# Minibinder variants against an ABM domain-containing protein

The target is an ABM domain-containing protein from Pseudomonadota.

Target sequence: MYIAMNRFQVIKGCEDEFEQVWKNRQSRLAELSGFIQFQLLRCDTQESSEITLISSLVLWKSKGDFIQWTKSEQFKDAHKNASERKNLFTGLPEFEGFEVVVSS

Starting binder: SNFYSPREQKYMLLQRLIRDLREIQQHSKQMPQRTIQDIFAESDRAVEALQEDDDLGVLLLVATLKRMLGDVKEMVANQ

Predicted structure:
Amino acid sequence: MYIAMNRFQVIKGCEDEFEQVWKNRQSRLAELSGFIQFQLLRCDTQESSEITLISSLVLWKSKGDFIQWTKSEQFKDAHKNASERKNLFTGLPEFEGFEVVVSS
Amino acid sequence: SNFYSPREQKYMLLQRLIRDLREIQQHSKQMPQRTIQDIFAESDRAVEALQEDDDLGVLLLVATLKRMLGDVKEMVANQ
């Protein structure tokens, strides 16, 4: 199993708007082979006056399934109108990929 | 000609570079060092040129590319 995370430095005061963009998107993730789950996470431990850390988390059956997602029409469709989202966060998102090595 | 929009061209470039880095990660010992260096240089330029793009999909692919580029460079340096 594979977890793909993208971490965003969301501008303080923009959290609800940023989250609403994700809630309102027409996600086609369930059409993809190996998709398991999507979550949007707000960090509750960060001490910053300027940003709130918000992360997307997608669980895949394999890393290969994640890579095929990045090449798909569903990926392109899911990320249309990104200019409306860019004003809500600063800098580049930070990607982290995890292979699940232990589960219980 | 320009059969692909600027947005589509950015996706195609980033997806190819991600594939090229995966190829290095899996097969670097069978690849010329000049080819590896050229892919690294092209990847560095793509990250710098596109890291402030206004398309979220482009930014997410740049974030992926940047992470893989760092990991693959470190792997190659330790061979």

All structures and outcomes here are computed predictions, not measurements.

## Round 1: R22Y

How does the starting binder fare with tyrosine replacing Arg22 in helix 1?

Result: It comes out far ahead in the prediction, and the variant becomes the working design. Arg22 rests against target Ile67, while Tyr22 reaches both Ile67 and Lys63, whose hydrocarbon portions probably suit a ring. The binder also gains hydrogen bonds from Arg7 and Gln25 and packing from Met68, though its Arg67 loses a salt bridge to target Glu96.

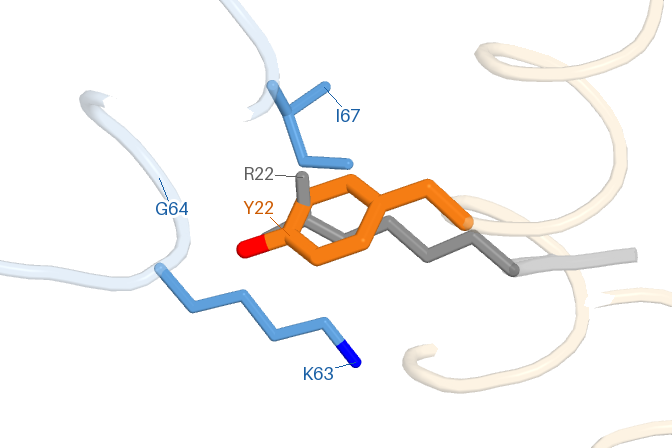
R22Y, with the old side chain gray, the new one orange, and target Lys63, Gly64 and Ile67 blue. The close-ups each come from a single predicted structure, whose polar contacts are dashed; the text counts only contacts that most of the models share.

## Round 2: L59I

What happens when binder Leu59, in helix 3, becomes isoleucine?

Result: The variant scores far below the working design. Leu59 nestles against target Phe89, Leu92 and Pro93, whereas Ile59 yields no reliable complex. The two residues are isomers, so shape appears to matter at this hydrophobic patch.

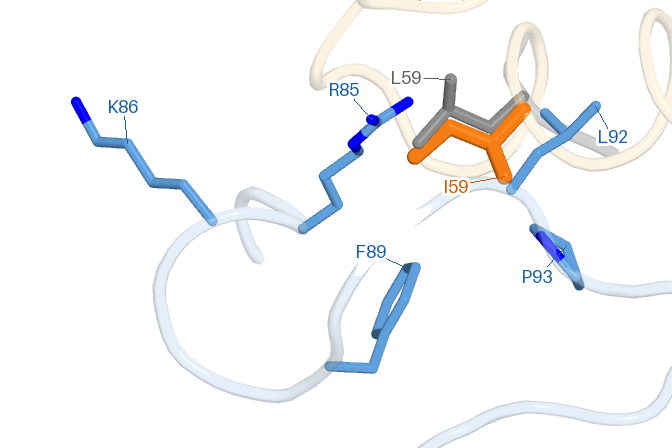
L59I beside target Phe89, Leu92 and Pro93.

## Round 3: A63I and T64M

Do isoleucine at 63 and methionine at 64, neighbours in helix 3, help or hurt?

Result: Together they are expected to hurt greatly. Binder Ala63 lies against target Leu92 and Pro93, and Thr64 against target Phe66. The bulkier pair cannot be placed with confidence, perhaps because of crowding.

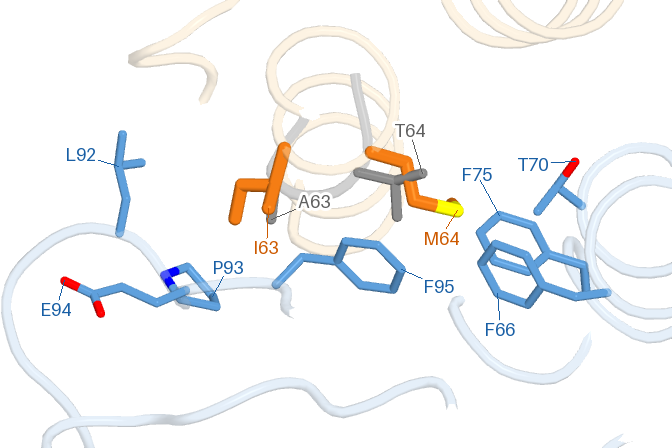
A63I and T64M near target Phe66, Leu92 and Pro93.

## Round 4: L60Q and A77R

What follows from putting glutamine at 60 and arginine at 77 in helix 3?

Result: This design is predicted to bind worse. Binder Leu60 touches target Asn6, Phe8, His79 and Pro93; Gln60 hydrogen-bonds to His79 but packs only against Phe8. Position 77 makes no lasting contact either way, so lost packing is a plausible cause, though neither change is tested alone.

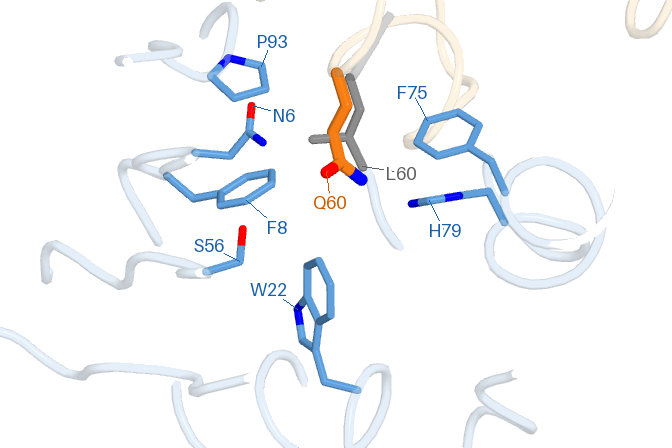
L60Q among target Asn6, Phe8, His79 and Pro93.

## Round 5: T64Y and K66M

How does helix 3 do with tyrosine at 64 and methionine at 66?

Result: The pair comes out behind in the prediction. Binder Tyr64 keeps threonine's contact with target Phe66 and adds Phe95, while position 66 still only grazes target Leu92. Elsewhere, binder Tyr22 and Met68 lose target Lys63 and Ile67 respectively, which may outweigh the gains.

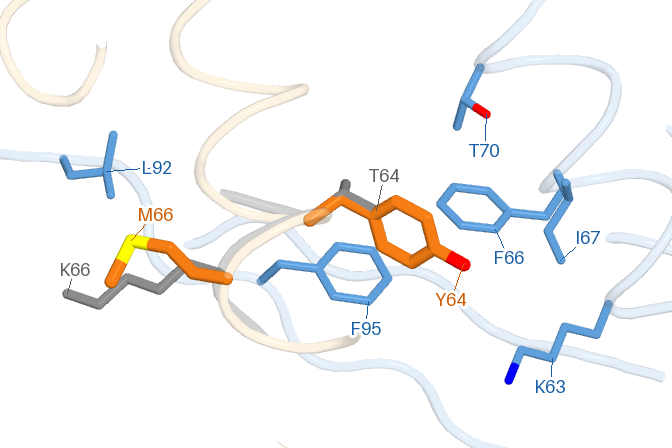
T64Y and K66M with target Phe66, Leu92 and Phe95.

## Round 6: A63V

What does valine do in place of the binder's Ala63?

Result: Predicted binding is much worse. Alanine's methyl group fits against target Leu92 and Pro93, but valine gives no trustworthy binding arrangement. In keeping with round 3, this spot seems too tight for a branched side chain.

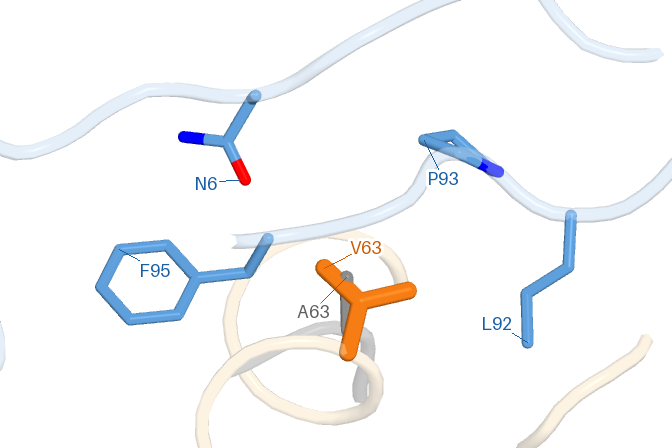
A63V next to target Leu92, Pro93 and Phe95.

## Round 7: D55H and G57I

Where does the binder land with histidine at loop position 55 and isoleucine at 57 in helix 3?

Result: It scores far below the working design. Binder Asp55 contacts target Ala82, and Gly57 skims target Phe75 and His79. Added bulk may obstruct that approach, but the variant's placement is too uncertain to tell.

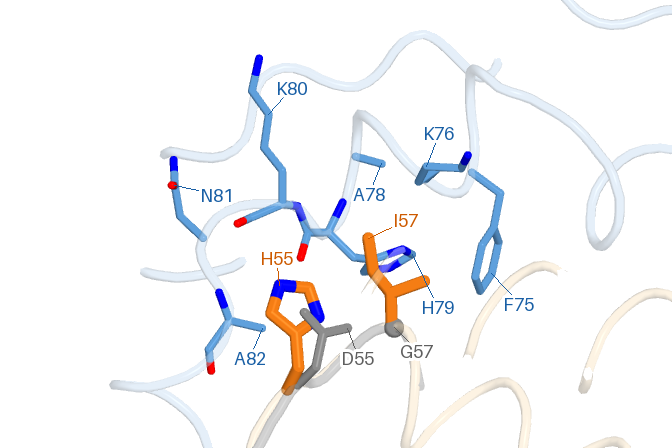
D55H and G57I laid onto the earlier design's pose, near target Phe75, His79 and Ala82.

## Round 8: R19P

What is the effect of proline replacing Arg19 within helix 1?

Result: The variant is predicted to bind much better and becomes the working design. Arg19 hardly reaches target Lys71, whereas Pro19 sits against both Lys71 and Ile67. Binder Gln15 gains a hydrogen bond to the backbone of target Ser72, and binder Ile18 and Leu60 meet target Thr70 and Phe75 respectively. Proline usually strains a helix, but compact packing and one less positive charge beside a lysine may more than compensate.

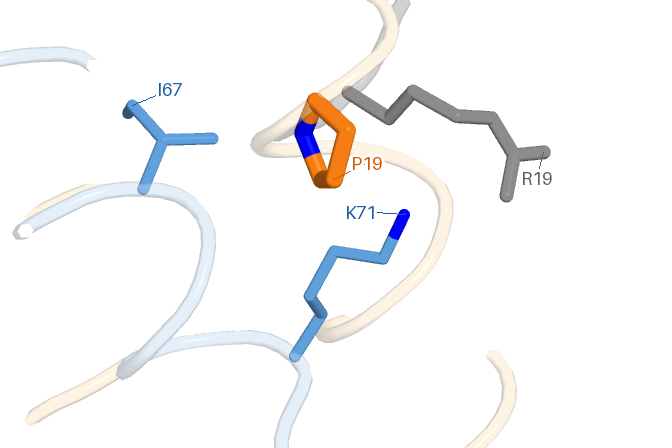
R19P facing target Ile67 and Lys71.

## Round 9: G57S

How does serine compare with glycine at binder position 57?

Result: Serine is predicted to be deleterious. Both residues just brush target Phe75 and His79, but binder Leu60 now loses its contact with Phe75. Even a small side chain here may nudge the helix away.

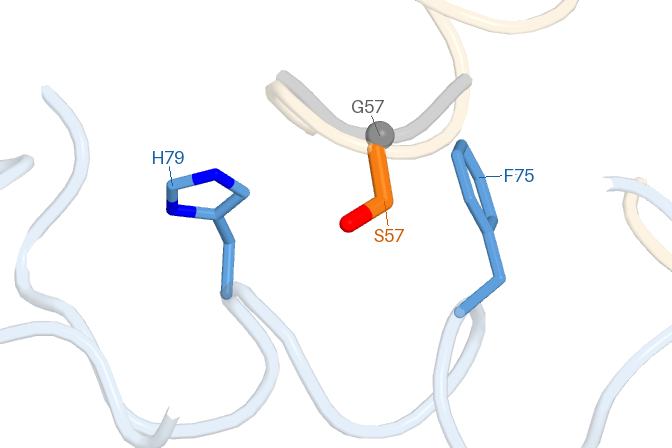
G57S alongside target Phe75 and His79.

## Round 10: D55G

What if the binder's loop residue Asp55 becomes glycine?

Result: The design falls far behind in the prediction. Locally, only a faint contact with target His79 disappears. Farther off, binder Arg7 and Gln15 lose hydrogen bonds to the backbone of target Lys76 and Ser72, and Ile18 leaves target Thr70. Aspartate may therefore shape the loop that positions the helices.

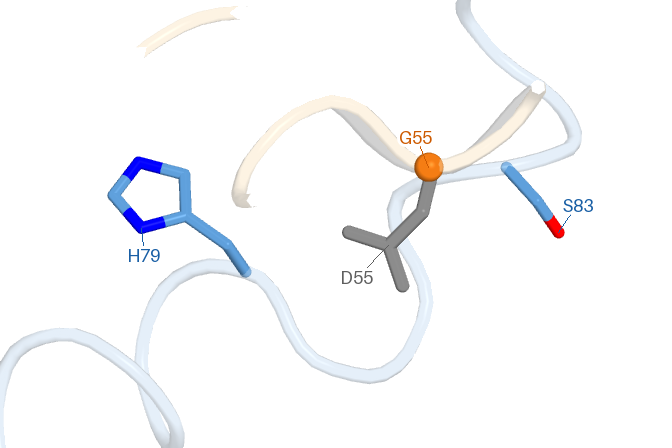
D55G with target His79 and Ser83.

## Round 11: D54N

How does asparagine serve in place of Asp54 in the same loop?

Result: The change is predicted to be neutral and is not kept. Asp54 leans on target Lys86, which Asn54 scarcely touches. Neither that contact nor the negative charge appears essential.

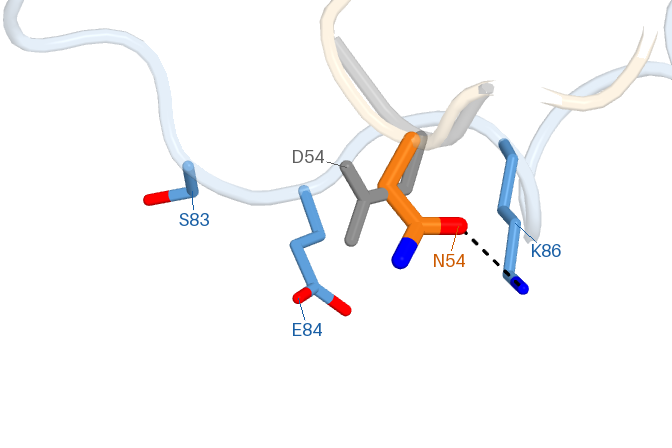
D54N near target Ser83, Glu84 and Lys86.

## Round 12: Q51K

What comes of exchanging the binder's loop residue Gln51 for lysine?

Result: It scores about level with the working design, which stays as it is. Both side chains merely graze target Leu92, so the added charge probably has little to act on.

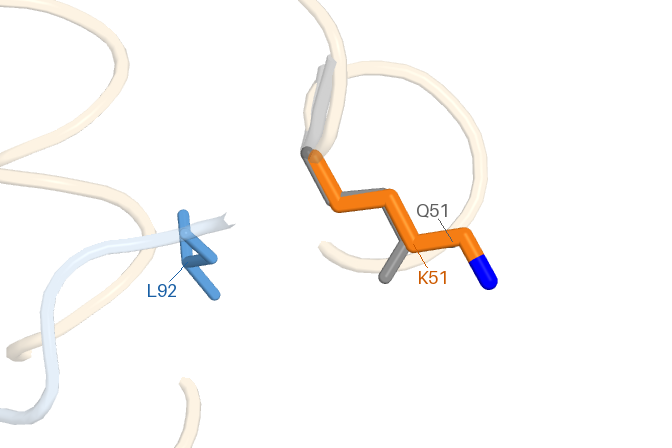
Q51K beside target Leu92.

## Round 13: Q25E and L60E

Do glutamates at 25 in helix 1 and 60 in helix 3 help or hurt?

Result: The pair is expected to help, and both enter the working design. At binder position 25, a hydrogen bond to target Lys63 becomes a salt bridge. Glu60 gives up leucine's packing with target Asn6, Phe75 and His79, keeps Phe8, and forms a salt bridge with target Arg25. Charge pairing may repay lost packing in a way that neutral Gln60 cannot, but neither change can be credited separately.

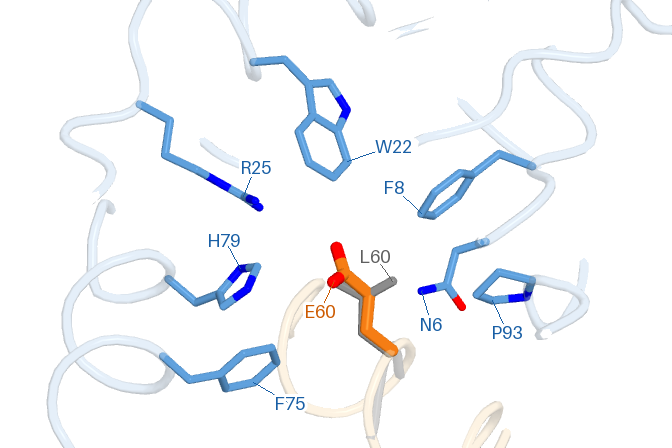
L60E among target Phe8, Arg25, Phe75 and His79.

## Round 14: D55Y and L56F

How do tyrosine at 55 and phenylalanine at 56, where the loop joins helix 3, affect the binder?

Result: They are predicted to be strongly deleterious. Binder Asp55 only skirts target His79, but Leu56 tucks against target Phe8, His79 and Phe89. No dependable complex emerges with the two rings; a disturbed loop, crowding or both could be responsible.

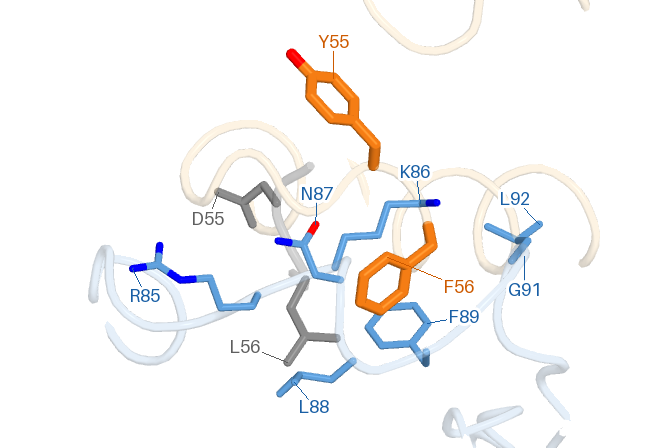
D55Y and L56F laid onto the earlier design's pose, near target Lys86, Phe89 and Leu92.

## Round 15: I18H

What happens with histidine instead of Ile18 in helix 1?

Result: Modelled binding is far worse. His18 keeps isoleucine's packing against target Thr70 and even adds a hydrogen bond to it. Elsewhere, binder Ala63 gains target Leu92 while Leu56 loses target His79. These contacts do not readily explain so large a drop.

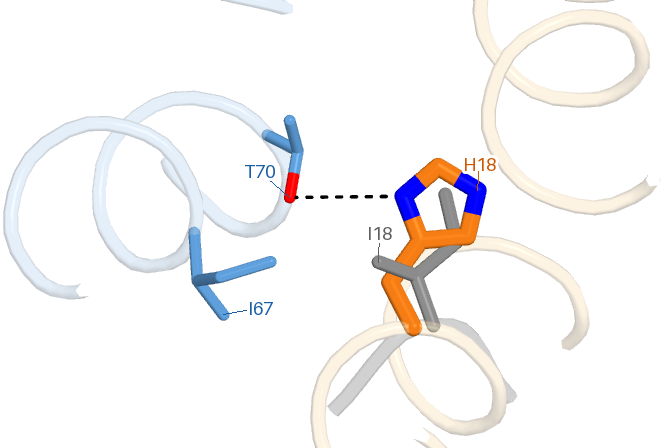
I18H next to target Ile67 and Thr70.

## Round 16: R67Q

How does glutamine compare with the binder's Arg67 in helix 3?

Result: Predicted binding is essentially unchanged, and arginine stays. Either side chain lies against target Phe95, suggesting that this contact needs no charge.

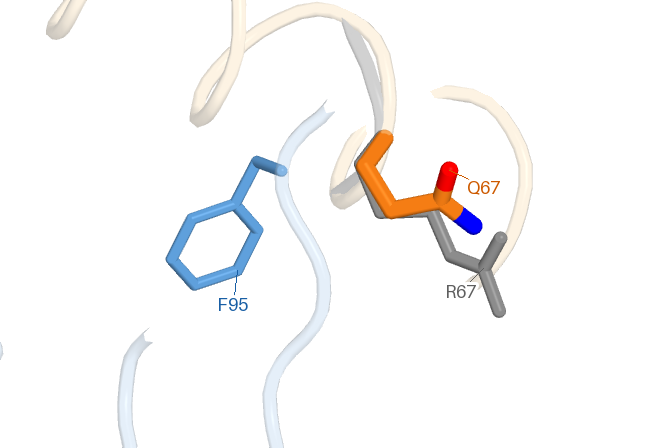
R67Q with target Phe95.

## The final design

The best design in the series carries R19P, Y22 from R22Y, Q25E and L60E, and scores far above the start with a confidently predicted interface.

Final binder: SNFYSPREQKYMLLQRLIPDLYEIEQHSKQMPQRTIQDIFAESDRAVEALQEDDDLGVLELVATLKRMLGDVKEMVANQ

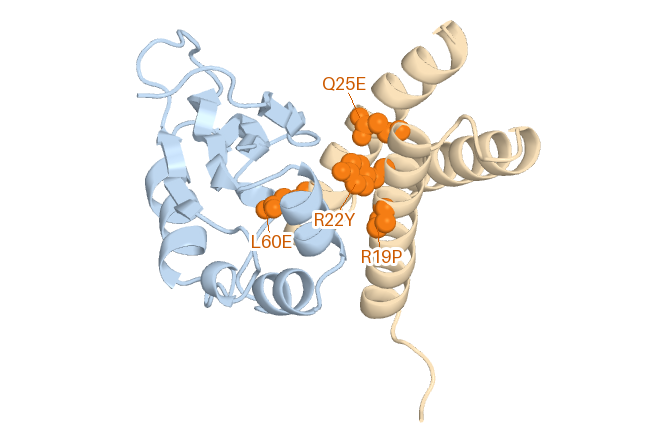
The final complex, with the target pale blue, the binder pale orange, and side chains that differ from the start as orange spheres.

## What this target wants from a binder

On binder helix 1, the predictions favor Ile18, compact Pro19 and aromatic Tyr22 against target Lys63, Ile67, Thr70 and Lys71. Binder Arg7 and Gln15 hydrogen-bond to the target backbone, and Tyr11 covers target Phe75 and Lys76.

On helix 3, they favor leucines at 56 and 59 and a small Ala63 along the hydrophobic surface of target Phe8, Phe89, Leu92 and Pro93, with glycine at 57 and aspartate at loop position 55. Binder Glu25 and Glu60 are favored as a pair, opposite target Lys63 and Arg25. Binder positions 51, 54 and 67 tolerate the polar replacements tried.

The predictions argue against isoleucine at 59, valine at 63, serine at 57, glycine at 55 and histidine at 18. Larger residues at 56 and 64 also look unfavorable, although they appear only alongside other changes.